# A minibinder for an exportin-1 C-terminal domain-containing protein

The target was an exportin-1 C-terminal domain-containing protein from Mesangiospermae, possibly just one domain of it.

Target sequence: MRSIFFFWQCASAIDSLAAFYFNNITAGDNPPSPAALNLARHIGELPSLFPQILKSLFEIIIFEDAGNQWSLSRPILSLIMISEQMFSDLRAQILASQPLDQQQRLSQCFDKLMTDVTRSLEPKNRDRFTQNLTTFRHDFRAK

Starting binder: PSEFVDEEMMERAREAAREMREYLDKLRSGDSEDDEEEDELVEAIIKNGEIVLKLFLKGLRRR

Predicted complex (target, then binder):
Amino acid sequence: MRSIFFFWQCASAIDSLAAFYFNNITAGDNPPSPAALNLARHIGELPSLFPQILKSLFEIIIFEDAGNQWSLSRPILSLIMISEQMFSDLRAQILASQPLDQQQRLSQCFDKLMTDVTRSLEPKNRDRFTQNLTTFRHDFRAK
Amino acid sequence: PSEFVDEEMMERAREAAREMREYLDKLRSGDSEDDEEEDELVEAIIKNGEIVLKLFLKGLRRR
């Protein structure tokens, strides 16, 4: 199955694009370059793809038995960091996709996901988020 | 199944991902480029970015 290599390359590119937006607009150098502002504006004009990608990646790492795909935590965090709204939208979409009897437990897992995670793409913050995502999967799937 | 269905699409996505990252690196490291050259980099990043996003989403849906 060749999908792992395909996913690595594409996921890494998506992480780079989202991280560029975060570093130049959200967390931002002051002032950001005109090119960074132009790119960030055009990223905003790809409006439905980023939330769909984020949702799909999250579903893979939480709900699938696909082994250790924790490298996906990098694009997931970068996409969450694009704006304040990305996480709340992800949470709403994932909750709505699940049966009502799972939603309270899933919501409790989401309450813990961002614990000690700051708005940063520095390595230790990425590591903390990866740990939280691992805990999320374990707690939700334990029953 | 072991068949390489859409091998051409996978290769296109890989090339687009590589190019997008290279252009992002140039944009990030470039600090005295002309506006015209920067506009071309931005356009290339968007073009390749759309290719990557659309093909990746297709790949996710085929799972």

Every structure and outcome here was computed, and none was confirmed by experiment.

## 1. Position 39

We begin in the binder's second helix, with D to M at position 39, which was predicted to be harmless. Both side chains only grazed the target's N38, so methionine apparently found little to grip. A few contacts elsewhere slipped, and the parent sequence stayed.

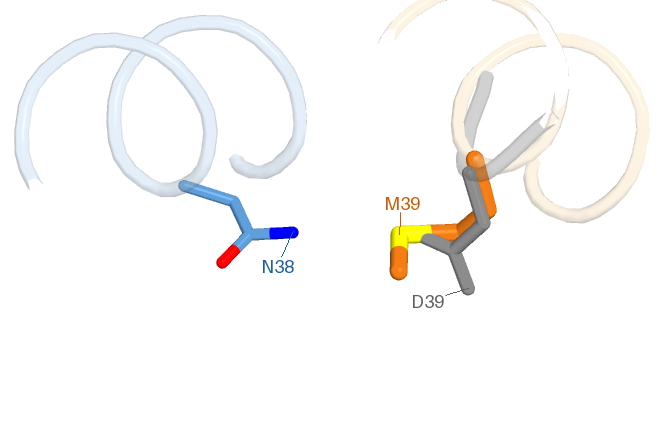
D to M at position 39 beside N38, with the old side chain gray, the new one orange and target residues blue. Here and below, any dashes link polar atoms that lie close in one sampled model; some don't hold up in repeat predictions, and the text doesn't count them.

## 2. Positions 21 and 45

This mutant combined R to H at position 21 with I to D at position 45, and computed binding went sharply down. In the parent sequence, R21 had hydrogen-bonded to the target's S12, and I45 had rested on its L39. The mutant could not be placed reliably and was dropped. A charge against leucine could be costly, but either substitution might have been responsible.

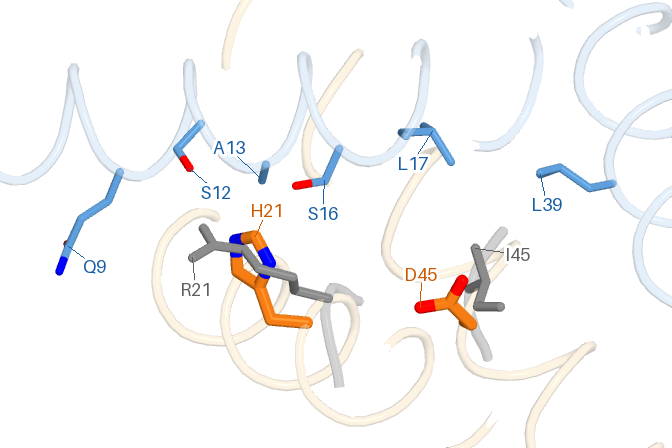
R to H at position 21 and I to D at position 45, with target residues S12, S16 and L39.

## 3. Position 63

At the binder's tail, R to L at position 63 was predicted to improve binding. Arginine had lain against the target's F7 and I60 and formed a salt bridge with its E64. Leucine gave up that bridge, kept the other contacts and reached the target's R2. Perhaps a nonpolar side chain better suited this greasy patch. The mutant became the parent sequence.

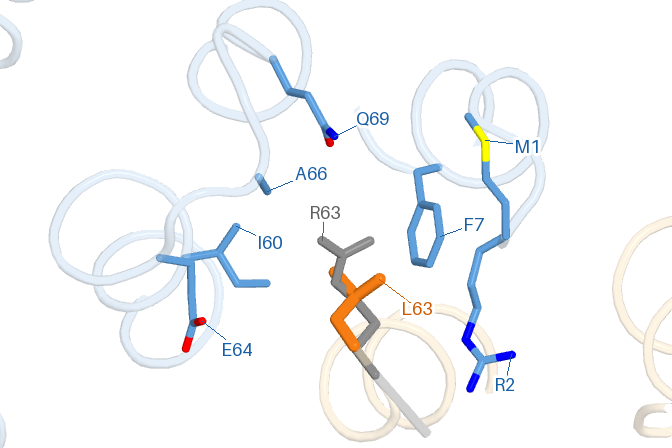
R to L at position 63, with target residues R2, F7, I60 and E64.

## 4. Position 56

What about F to Y at position 56, in the second helix? It came out behind in the prediction. Phenylalanine had nestled among the target's F7, C10, A11, I14, I53 and L57. Tyrosine kept them all and added F6, but its hydroxyl may have been poorly accommodated in such nonpolar surroundings. The binder's L24, L27 and V52 also lost contacts. Phenylalanine stayed.

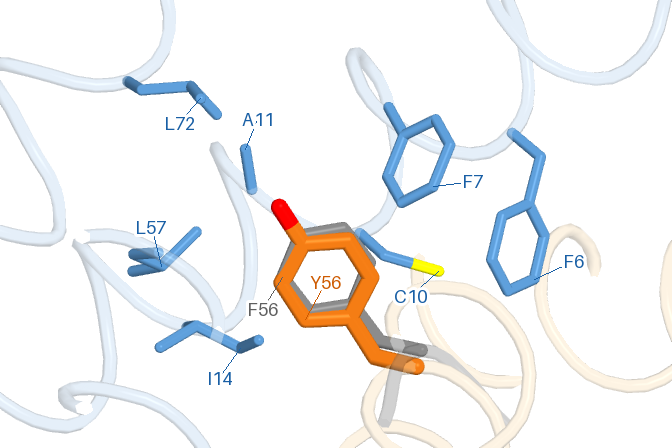
F to Y at position 56, among target residues F6, F7, C10, A11, I14 and L57.

## 5. Position 52

A helical turn earlier, V to E at position 52 made the binder far less likely to bind, by the model. Valine had sat against the target's C10 and I14, whereas the mutant had no dependable bound structure. Burying a carboxylate there was probably too expensive. The substitution was discarded.

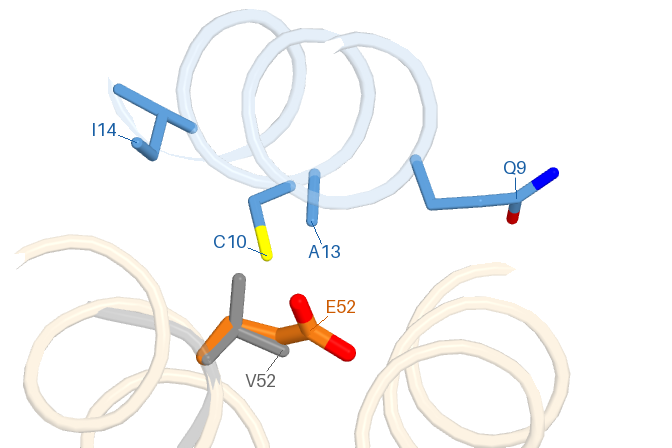
V to E at position 52, near target residues C10 and I14.

## 6. Position 17

In the first helix, A to L at position 17 was predicted to be very harmful. Alanine had only brushed the target's Q9 and A13, yet with leucine the binder's placement became uncertain. Light contact need not mean spare room: the helices may have been too close for a bulky side chain. Alanine was kept.

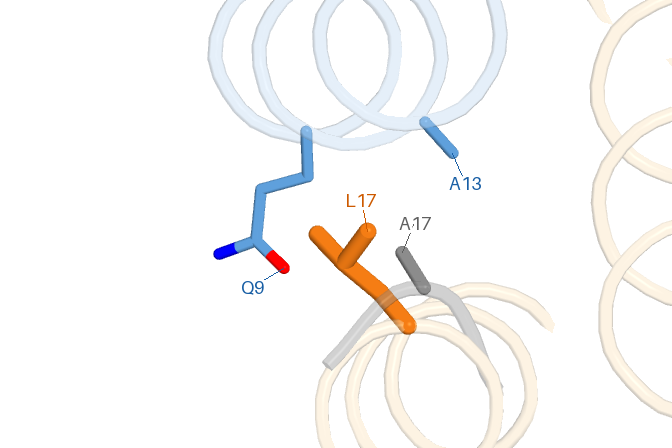
A to L at position 17, facing target residues Q9 and A13.

## 7. Positions 38 and 54

Next came E to W at position 38 with K to W at position 54, a mutant that fell far behind in the prediction. The binder's E38 had leaned on the target's A35, and its K54 on L49. No trustworthy complex emerged. Either large ring might have crowded the interface, and neither was carried forward.

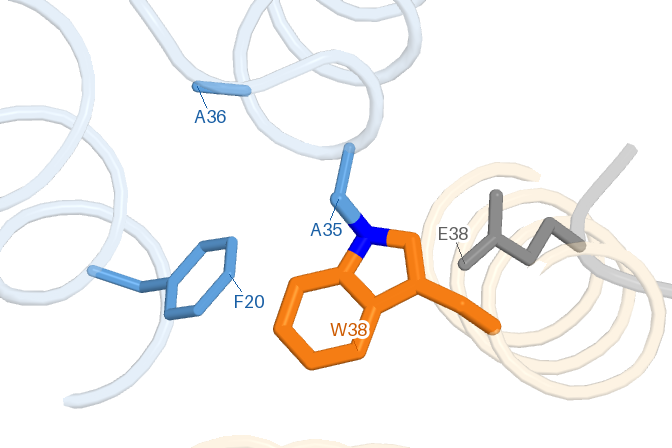
E to W at position 38, with target residues F20, A35 and A36.

## 8. Position 62

With R to A at position 62, at the end of the second helix, computed binding went up. Neither side chain touched the target consistently. The binder's L55 gained contact with the target's F6, while L63 let go of the target's R2 and I60. These shifts offered no clear explanation, but the mutant became the parent sequence.

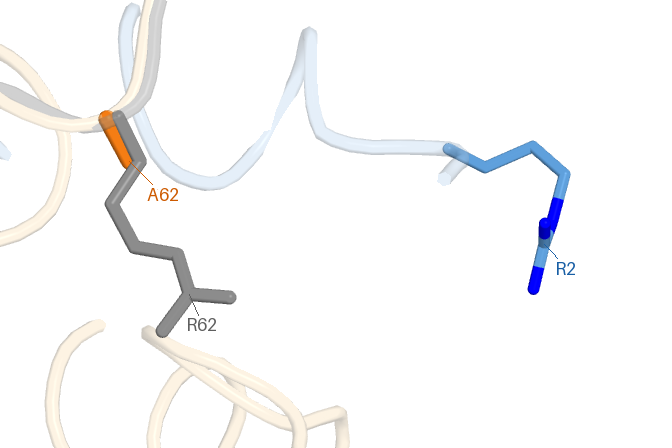
R to A at position 62, with target residue R2.

## 9. Positions 14 and 27

Back in the first helix, R to Q at position 14 together with L to I at position 27 was predicted to be helpful. Glutamine left the target's F5, stayed against F6 and Q9, and added a hydrogen bond to Q9. Isoleucine retained leucine's contacts with the target's F20 and A35 and extended to A36 and L39. Better polar pairing or snugger packing could have contributed, though their effects were never separated. Both entered the parent sequence.

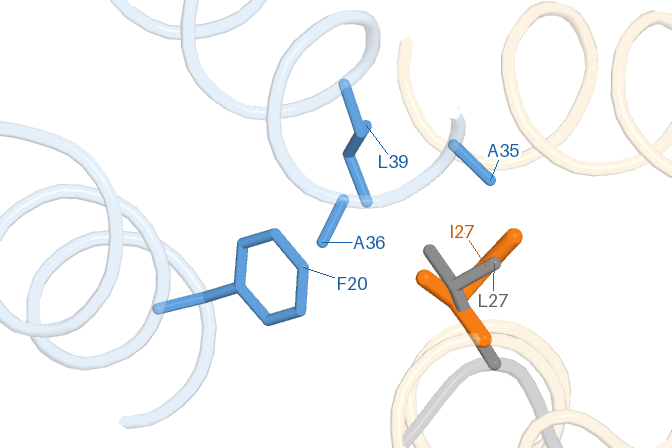
L to I at position 27, with target residues F20, A35, A36 and L39.

## 10. Position 21

On the same helix, R to Y at position 21 was predicted to impair binding. Arginine by now only skimmed the target's S12, A13 and S16. Tyrosine hydrogen-bonded to S16 and to the backbone of S12 and A13, and also pressed against A13. Meanwhile, the binder's M10 lost the target's S3, and Q14 lost F6 and its hydrogen bond to Q9. The ring may have nudged the helix out of place. Arginine remained.

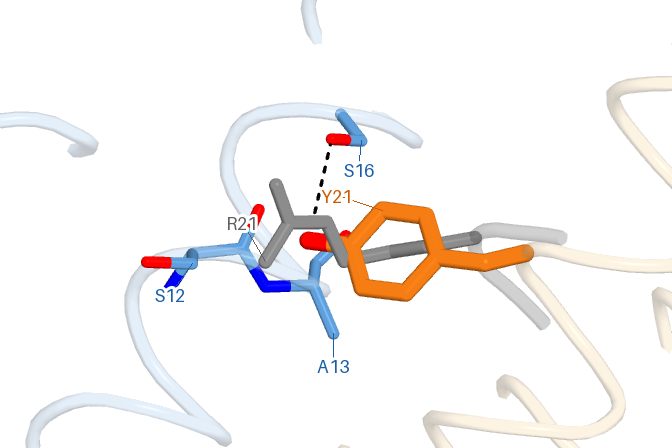
R to Y at position 21, with target residues S12, A13 and S16.

## 11. Position 42

V to I at position 42, in the second helix, left computed binding about level. Valine had touched the target's L39, and the longer isoleucine also reached N38 and H42. The site seemed to accept the added bulk without rewarding it, so the parent sequence stood.

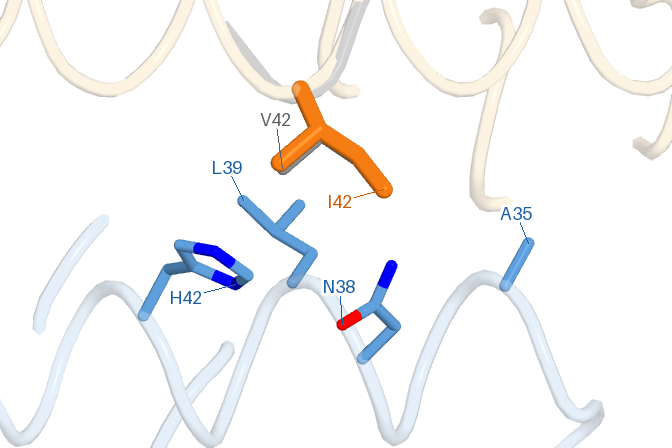
V to I at position 42, with target residues N38, L39 and H42.

## 12. Position 7

E to P at position 7 came out neither ahead nor behind in the prediction. Neither residue had a lasting contact with the target. Proline often disrupts helices, but was probably tolerated this near the start of the first one. It was not adopted.

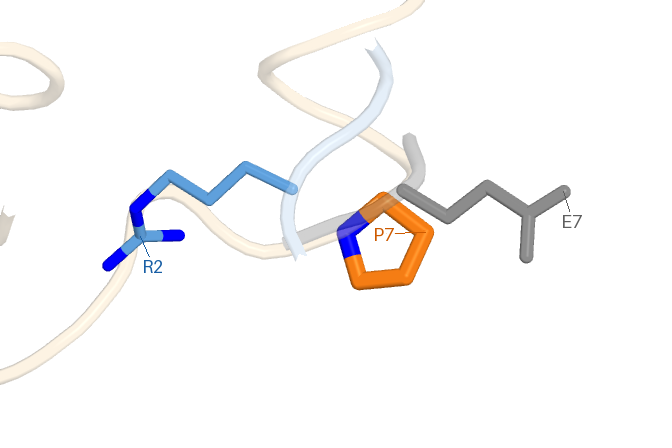
E to P at position 7, with target residue R2.

## 13. Position 60

Late in the second helix, L to M at position 60 sent computed binding steeply down. Leucine had fitted against the target's F7, S56, L57 and I60. Methionine missed L57, and the binder's M10 and Q14 lost contacts too. Both residues are hydrophobic, so leucine's branched shape may have mattered, although the contacts hardly explained so large a drop. Leucine stayed.

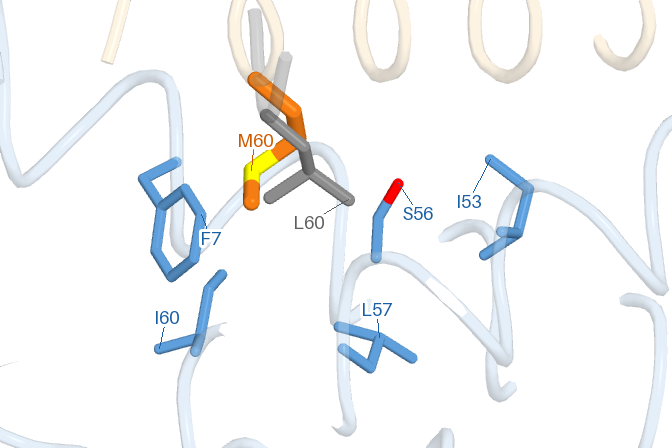
L to M at position 60, with target residues F7, S56, L57 and I60.

## 14. Position 53

Now consider L to G at position 53, in the middle of that helix. It was predicted to make little difference. Leucine had contacted the target's I14, L49, F50 and I53, while glycine hardly reached the surface. The binder's V5 gained the target's F7, and M10 traded S3 for R2.

The contacts did not explain this tolerance. Q14 also lost the same contacts as in the mutants at positions 21 and 60, so that loss alone was unlikely to account for their setbacks. The parent sequence was retained.

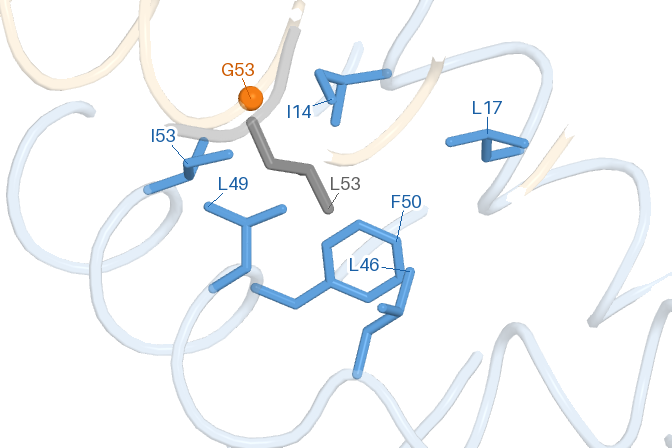
L to G at position 53, with target residues I14, L49, F50 and I53.

## 15. Position 39

D to E at position 39 was predicted to be harmless. Aspartate's faint contact with the target's N38 disappeared with glutamate. Together with the methionine result, this suggested a position that contributed little to the interface. Aspartate stayed.

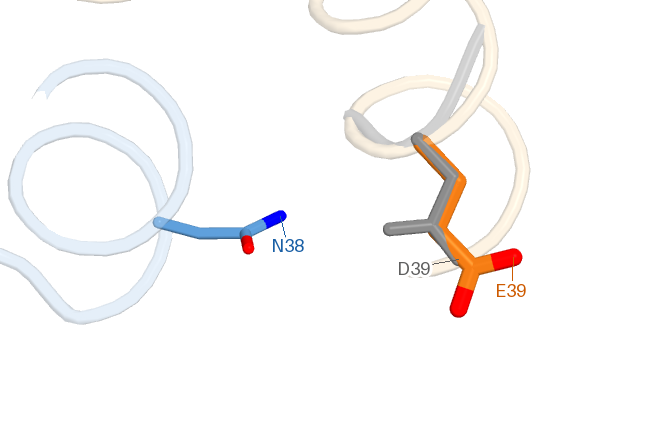
D to E at position 39, beside target residue N38.

## 16. Positions 10 and 17

Pairing M to A at position 10 with A to S at position 17 made the binder less likely to bind, by the model. Methionine had covered the target's S3 and F6, whereas alanine scarcely reached F6. Serine grazed the target's Q9 and A13 much as alanine had, and the binder's Q14 again lost contacts. Reduced cover of F6 was a plausible cause, but serine could not be ruled out. Neither substitution was kept.

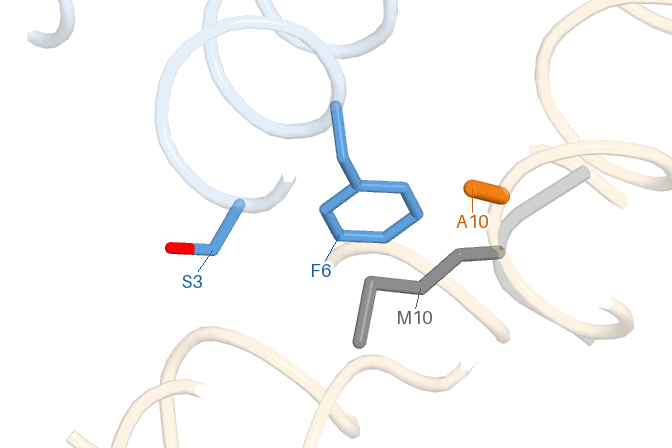
M to A at position 10, with target residues S3 and F6.

## What this target wants from a binder

The best design was mutant 9, which came out far ahead of the start in the prediction and had a confidently modelled interface. It carried R to Q at position 14, L to I at position 27, R to A at position 62 and R to L at position 63.

Final binder: PSEFVDEEMMERAQEAAREMREYLDKIRSGDSEDDEEEDELVEAIIKNGEIVLKLFLKGLRAL

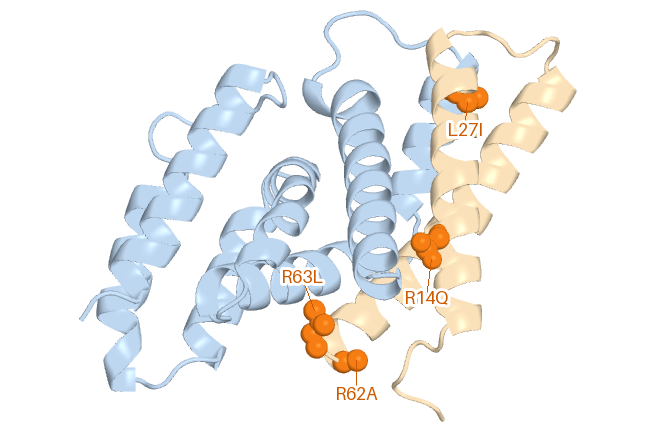
The final complex, with the target pale blue, the binder pale orange and the side chains that differ from the start as orange spheres.

So what did the predictions favor? Chiefly, they favored well-fitting nonpolar side chains on the binder's second helix and tail: valine at 52 against the target's C10 and I14, phenylalanine at 56 among its F7, I14 and L57, and leucines at 60 and 63 beside its F7. On the first helix, they preferred small alanine at 17 to leucine, and arginine at 21 to tyrosine. Support for M10, Q14, I27 and I45 came only from paired substitutions, and the predicted benefit of A62 remained unexplained.

The predictions argued against a negative charge at binder position 52, a hydroxyl on the ring at 56, methionine at 60, bulk at 17, and tryptophans at 38 and 54 together. Positions 7, 39, 42 and even 53 tolerated the substitutions tried. Additional contacts alone did not guarantee better predicted binding.